Substitutions in a nanobody against a 2Fe-2S ferredoxin

The target is a 2Fe-2S ferredoxin from Alphaproteobacteria: MPKITFALPDGKERTCSANEGLSLMEVALQNALPGIIAECNGSAACATCHVIVEDALAAMLDPISEHENDMLEFTAAARQPGSRLSCQIRVDDRLDGAIVRIPAEA

The starting binder is a nanobody of 123 residues: EVQLVESGGGVVQPGGSLRLSCAASGFTFSNSDLYWYRQAAGIERELIASIEFDGTTFYVDSVKGRFTISRDNSENTMYLQMNSLRAEDTGLYYCTALEFVIAAKRLLVYDYWGQGTLVTVSS

Folding the sequences together gives this model.
Amino acid sequence: MPKITFALPDGKERTCSANEGLSLMEVALQNALPGIIAECNGSAACATCHVIVEDALAAMLDPISEHENDMLEFTAAARQPGSRLSCQIRVDDRLDGAIVRIPAEA
Amino acid sequence: EVQLVESGGGVVQPGGSLRLSCAASGFTFSNSDLYWYRQAAGIERELIASIEFDGTTFYVDSVKGRFTISRDNSENTMYLQMNSLRAEDTGLYYCTALEFVIAAKRLLVYDYWGQGTLVTVSS
Repeated sequence: MPKITFALPDGKERTCSANEGLSLMEVALQNALPGIIAECNGSAACATCHVIVEDALAAMLDPISEHENDMLEFTAAARQPGSRLSCQIRVDDRLDGAIVRIPAEA
Repeated sequence: EVQLVESGGGVVQPGGSLRLSCAASGFTFSNSDLYWYRQAAGIERELIASIEFDGTTFYVDSVKGRFTISRDNSENTMYLQMNSLRAEDTGLYYCTALEFVIAAKRLLVYDYWGQGTLVTVSS
């Protein structure tokens, strides 16, 4: 089971074990990571799945789609090098040991 | 009001088939990624299949070749065809959706969950 480390906006890190096939957003939600996505009561969860991946991780991931690329221009935190949507990144064995940063809101 | 309503669950013998449906309303179905999760008697939900807004599918290894996910955007409905069912497929099956919305030049991602439909594979 891959282990993924989330670097949080407060400077702390959380390492999560993740089932293959989950998105990084789903892993974060299952682990109730602070500062990522505010839950909305009932049928809606909030806000942003914006993460920053380092170049080495980016090289292992599937190419960013036109749809994701367009959506990254609308994230609450400004797009920067390595910006991805966590809901578009699927967990597999290649992500074991990966570190993913959640950007602080500008 | 957003709704995801699962149906088609029931009791079936090993080797049997079931087709689950998820009827959606209250959000833009065609611009949403859709998922089936299951929760066996125990503590963890697991993703079993997904279908993106563009039709791209994913299956976990335990269901590949046995389950087929599909969507009908004209009827706002997602399906899960489950064949060659096994006792370990027993559980509560959830329909879920991620809706992508750009409002006031901001991306919003909404995560919607249904109530689940029970599938029991008797051994």

The site includes the target's M25, H67, M71, F74, C87 and Q88 in helices, L85 in a strand, and G21, C49 and R90 in loops. Numbering runs sequentially along each chain and follows no antibody scheme. All structures and outcomes here come from computation, and none has been measured. Each step makes substitutions in the best binder so far, called the template.

Q: Do A103I, L108H and D111L, all in CDR3, compromise binding?

A: No, predicted binding is about the same. Position 103 has no lasting contact either way, and H108 loses leucine's faint contact with target A47. L111 grazes target L29 and A45 as aspartate does, adding A44. These positions appear peripheral, and the template stays.

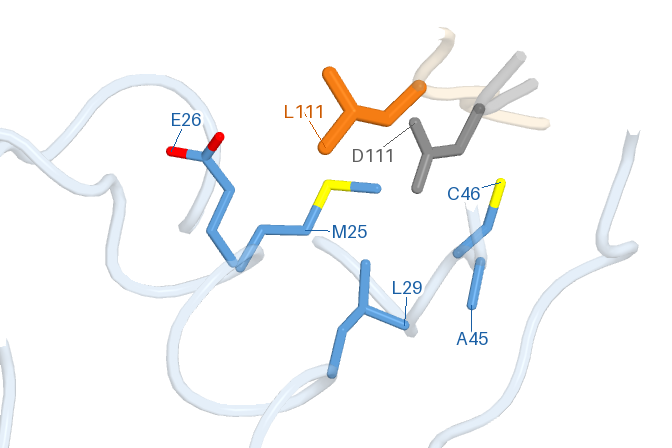
D111L is shown near target L29 and A45, with the old side chain gray, the new one orange and target residues blue. These views use one predicted model apiece and draw its polar contacts as dashes; the text counts only contacts that most of the models share.

Q: Evaluate V109L with D111E: better binder, worse binder, or equivalent?

A: A worse binder, as modelled. In the template, V109 rests against target M25 and C49, while D111 skims target L29 and A45. Both substitutions lengthen the side chain, and the variant cannot be placed reliably on the target. We cannot say which is responsible, and neither is kept.

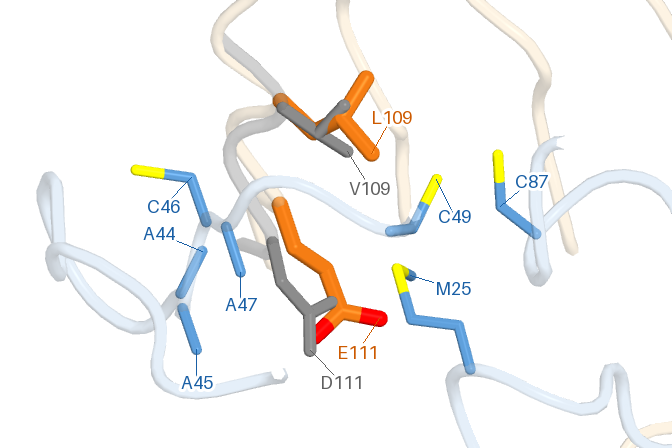
V109L and D111E are shown with target M25, A45 and C49.

Q: Does L108Y help or hurt?

A: Neither, by prediction. Leucine only brushes target A47, and tyrosine finds no consistent partner, so the ring seems to add nothing. The template keeps leucine.

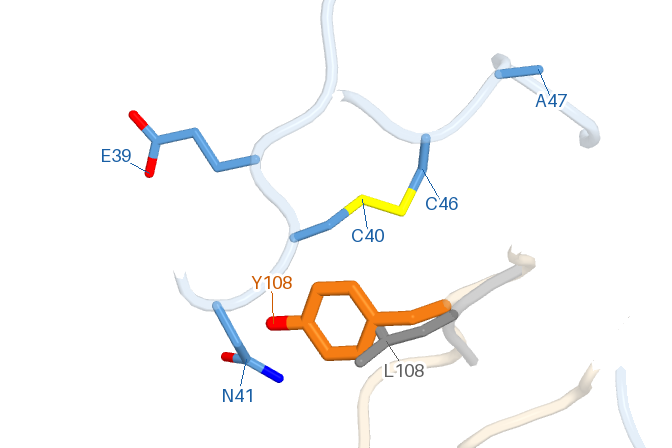
L108Y is shown near target E39, C46 and A47.

Q: Does A103I alone damage binding to the target?

A: It doesn't; computed binding is stable. Neither alanine nor the larger isoleucine engages the target steadily, which probably explains why extra hydrophobic surface brings no gain. The starting design remains the template.

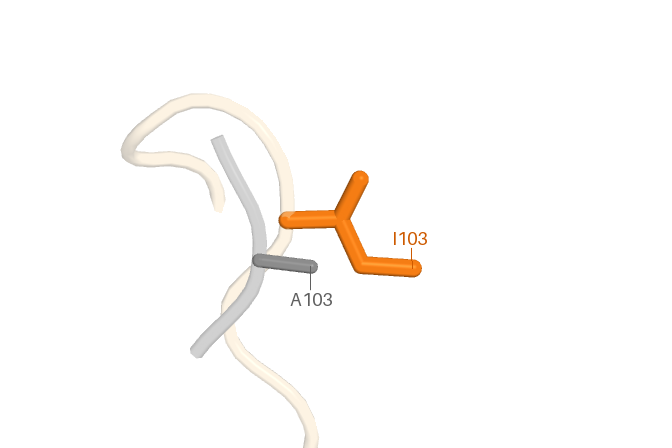
A103I is shown with no target residue close enough to draw.

Q: Tell me if F53I in CDR2, together with L108H and V109L, compromises binding.

A: It doesn't; it strengthens predicted binding. I53 lies against target H67 as phenylalanine does, and H108 gives up a glancing contact with target A47. L109 keeps valine's contact with target C49 but not M25. These contacts do not explain the gain, and no single substitution can take the credit. All three enter the template.

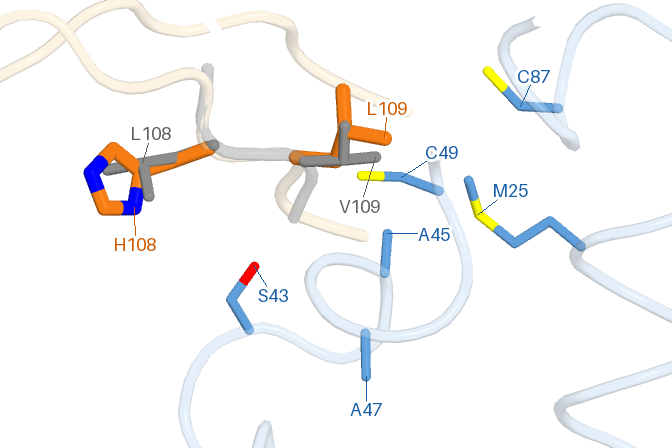
V109L and L108H are shown with target M25, A47 and C49.

Q: Is the binder better, worse or equivalent with L107W in CDR3?

A: Far worse, by prediction. L107 nestles among target M71, F74 and L85, and its backbone hydrogen-bonds to that of F74. With tryptophan, no dependable binding arrangement emerges. The double ring is probably too bulky to occupy this hydrophobic patch while the backbones stay paired. Leucine stays.

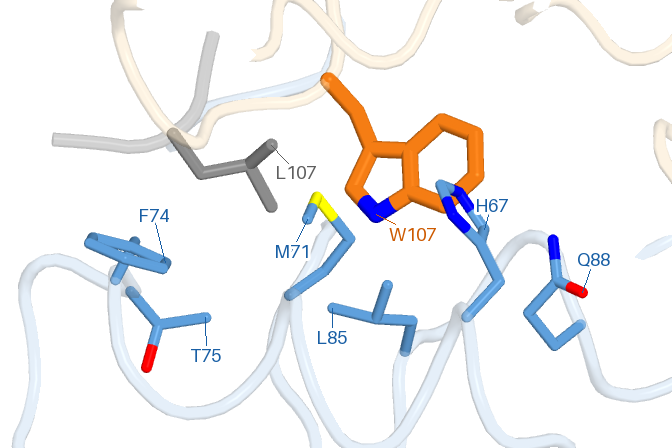
L107W is laid onto the template's pose beside target M71, F74 and L85.

Q: Do N31G, L107Y and Y110F help or hurt?

A: They hurt predicted binding badly. In the template, N31 of CDR1 grazes target H67, Y110 has no steady partner, and L107 fills the patch we just met. The variant's placement is uncertain. Another large aromatic at 107 is the likeliest cause, though this step does not isolate it. All three are dropped.

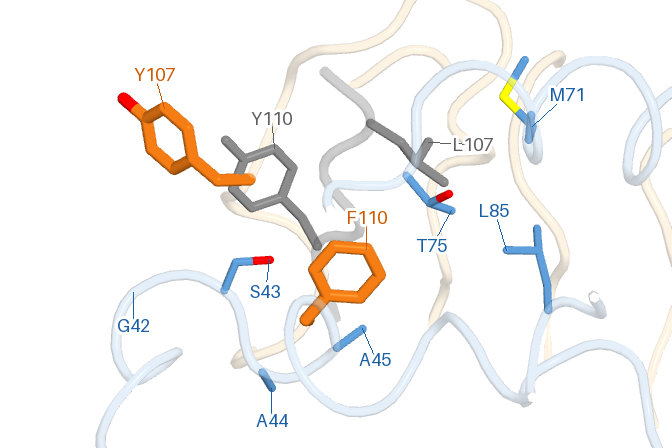
L107Y and Y110F are laid onto the template's pose near target S43, M71 and L85.

Q: Assess whether F100M with I102R, both in CDR3, damages binding.

A: It does; modelled binding suffers greatly. F100 presses against target H67, M71 and C87, and I102 against target M71 and F74. The variant yields no trustworthy complex. Losing the ring could loosen the fit, and arginine brings charge to a greasy surface, so either may be at fault. The template is unchanged.

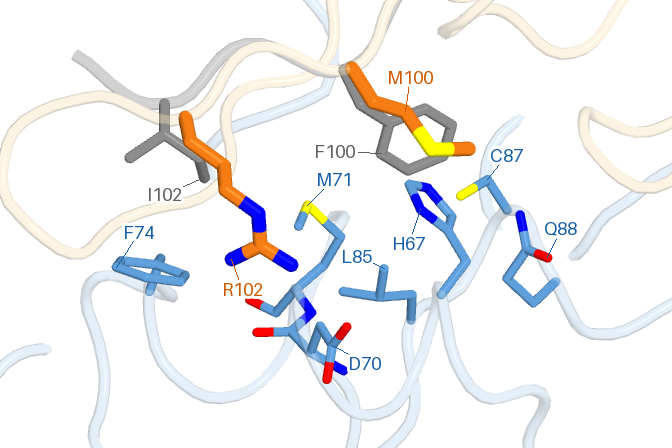
F100M and I102R are overlaid on the template's pose with target H67, M71, F74 and C87.

Q: Do D33L, S50W and F100L, one in each CDR, compromise binding?

A: Yes, predicted binding is severely compromised. D33 hydrogen-bonds to target Q88 and S50 to target R90. Larger, hydrophobic side chains replace both, while leucine replaces the ring facing target H67, M71 and C87. Any of these could explain why the variant has no reliable placement, and none is retained.

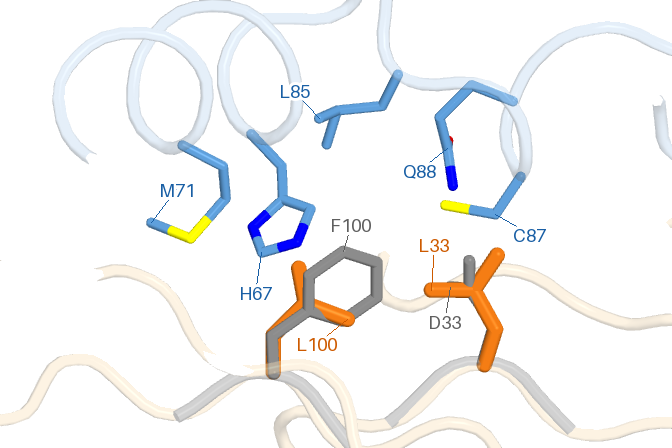
F100L and D33L are laid onto the template's pose near target H67, M71, C87 and Q88.

Q: Evaluate E52N in CDR2 with A103I: better, worse, or equivalent?

A: A better binder, as computed. Position 52 only skims target Q88 before and after, and 103 still lacks a steady contact. Elsewhere, binder Y110 now settles against target S43. Since A103I alone is neutral in the starting design, removing the charge at 52 is the more plausible cause, although E52N is not tested alone. Both join the template.

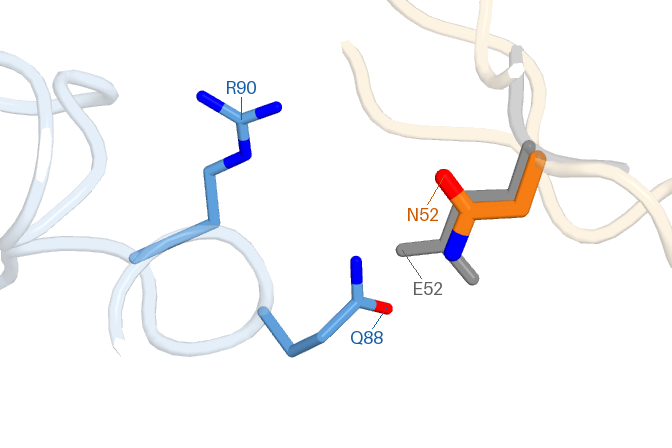
E52N is shown with target Q88 and R90.

Q: Does Y110S in CDR3 help or hurt?

A: It hurts predicted binding a great deal. Tyrosine lies against target S43, and with serine the complex becomes uncertain. Serine is probably too short to reach that target loop, and the ring may also support the shape of CDR3. Tyrosine stays.

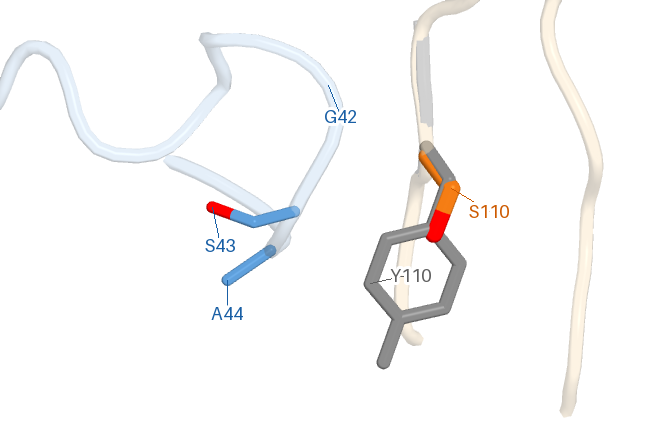
Y110S is overlaid on the template's pose beside target G42, S43 and A44.

Q: Does D33L with Y112N damage binding?

A: It does; computed binding falls sharply. Leucine cannot make aspartate's side-chain hydrogen bond to target Q88, and the variant finds no convincing position. Y112 in CDR3 has no regular target contact, so suspicion falls on D33L, though the tyrosine could matter within the nanobody. Neither substitution is kept.

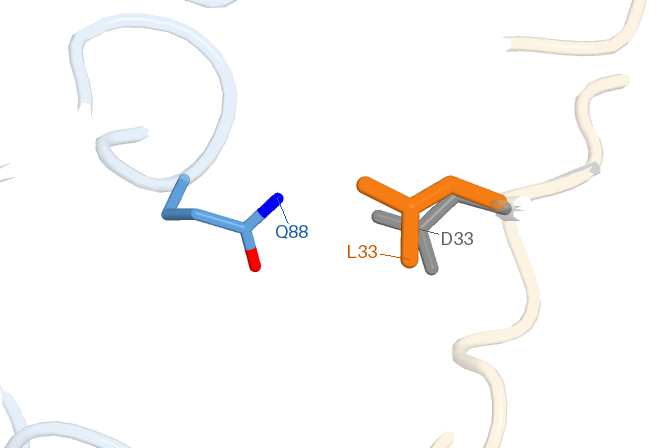
D33L is laid onto the template's pose next to target Q88.

Q: Tell me if L109V, a return to the starting residue, compromises binding.

A: Yes, the predicted loss is large. L109 by now sits against target A45 and C49, and with valine the binder cannot be placed with confidence. Leucine's longer reach may be needed here. Yet valine serves in the starting design, where V109L with D111E does worse, so the preference seems to depend on the surrounding residues. The template keeps leucine.

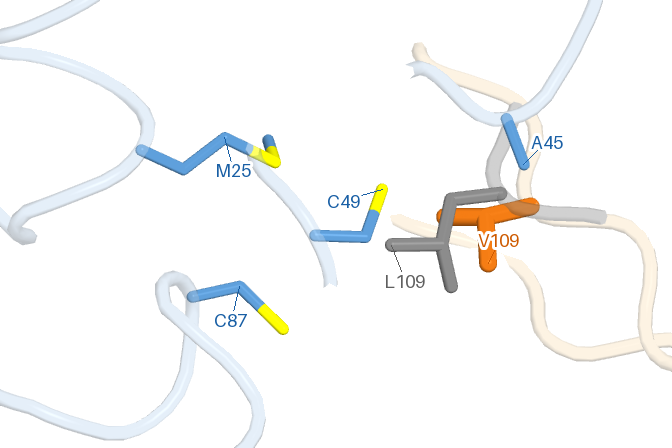
L109V is overlaid on the template's pose among target M25, A45, C49 and C87.

Q: Does Y35Q in CDR1 give a better binder, a worse one, or an equivalent?

A: A better one, by prediction. Tyrosine brushes target C87 and R90, while glutamine brushes only R90. In the binder's framework, D61 gains a backbone hydrogen bond to target E20. A slimmer residue may let the nanobody settle differently, but the local contacts do not establish that. Q35 enters the template.

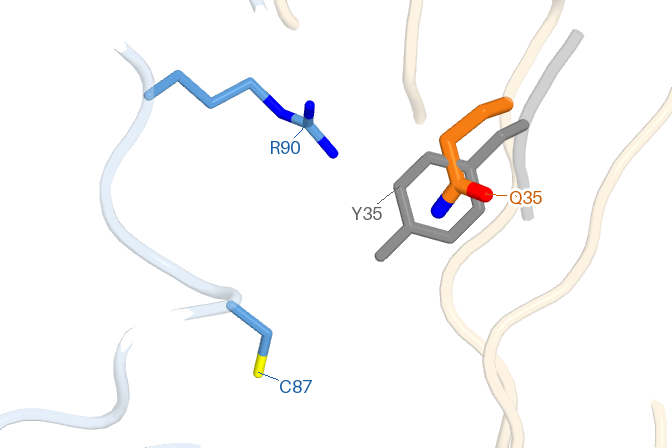
Y35Q is shown with target C87 and R90.

Q: Do S50L and F100L help or hurt?

A: They hurt, and the modelled loss is large. S50L removes the hydroxyl from a residue that hydrogen-bonds to target R90, and F100L removes the ring spanning target H67, M71 and C87. No credible complex results. The two effects cannot be separated, and both substitutions are discarded.

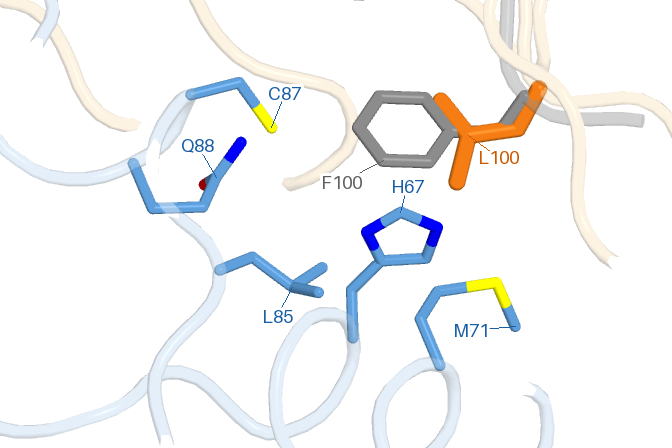
F100L is laid onto the template's pose near target H67, M71 and C87.

Q: Assess whether D33S with L98D damages binding.

A: It does; predicted binding suffers heavily. S33 merely grazes target Q88, where aspartate makes a hydrogen bond. In CDR3, D98 loses leucine's contacts with target M25 and C87, whose largely nonpolar side chains are poor company for a carboxylate. A new hydrogen bond from binder N31 to target H67 evidently cannot compensate. The template stands.

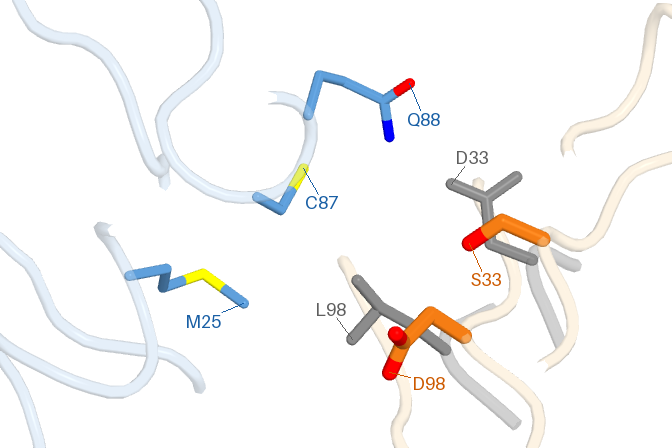
L98D and D33S are shown with target M25, C87 and Q88.

Q: Do Q35Y and F100S compromise binding?

A: Yes, computed binding is far weaker. Q35Y undoes a favorable substitution near target R90, while F100S leaves a small polar group where the ring covers target H67, M71 and C87. The variant's position is left in doubt. Both may contribute, and neither is carried forward.

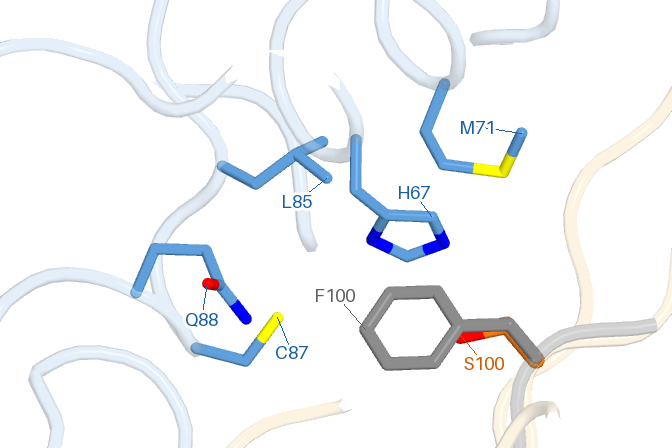
F100S is overlaid on the template's pose beside target H67, M71 and C87.

Q: Evaluate I102F with L107M: better, worse, or equivalent?

A: A far worse binder, as predicted. F102 keeps isoleucine's contact with target F74 and adds M71. M107 retains target M71, F74 and the backbone hydrogen bond but loses target L85, and binder S50 loses its bond to target R90. Since both new residues are hydrophobic, shape seems to matter here, though we cannot divide the blame. Neither is kept.

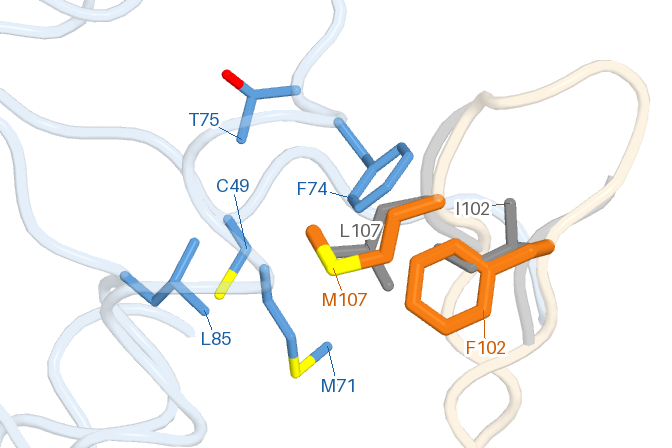
L107M and I102F are shown with target M71, F74 and L85.

The best design overall carries Y35Q, E52N, F53I, A103I, L108H and V109L. It has a confidently modelled interface and is predicted to bind far better than the start.

Its sequence is: EVQLVESGGGVVQPGGSLRLSCAASGFTFSNSDLQWYRQAAGIERELIASINIDGTTFYVDSVKGRFTISRDNSENTMYLQMNSLRAEDTGLYYCTALEFVIIAKRLHLYDYWGQGTLVTVSS

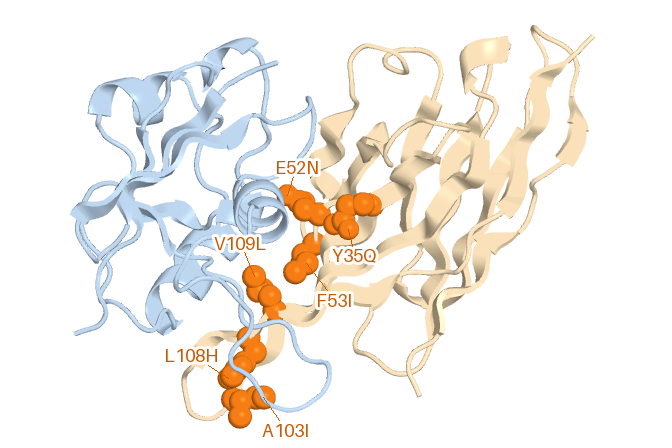
The whole final complex is shown with the target pale blue, the binder pale orange and side chains that differ from the start as orange spheres.

What, then, does this target want? The predictions favor a hydrophobic CDR3 of well-matched shape: L98 against target M25 and C87, an aromatic F100 across target H67, M71 and C87, and I102 on target F74. They favor L107 among target M71, F74 and L85, with its backbone bonded to F74. In the improved binder they also favor L109 by target C49 and the ring of Y110 by target S43 and A44. Single substitutions support 107, 109 and 110, whereas the evidence for 98, 100 and 102 comes from combinations.

Around this core, the predictions favor compact polar partners, D33 for target Q88 and S50 for target R90, and glutamine over tyrosine at 35. Binder N52 and I53 belong to favorable combinations. The framework takes part too, with Y37 hydrogen-bonding to target E26 and L47 resting on target G21, while binder positions 103 and 108 appear tolerant. The predictions argue against large aromatics at 107, charge at 98 or 102, smaller side chains at 100, 109 or 110, and hydrophobic replacements at 33 and 50.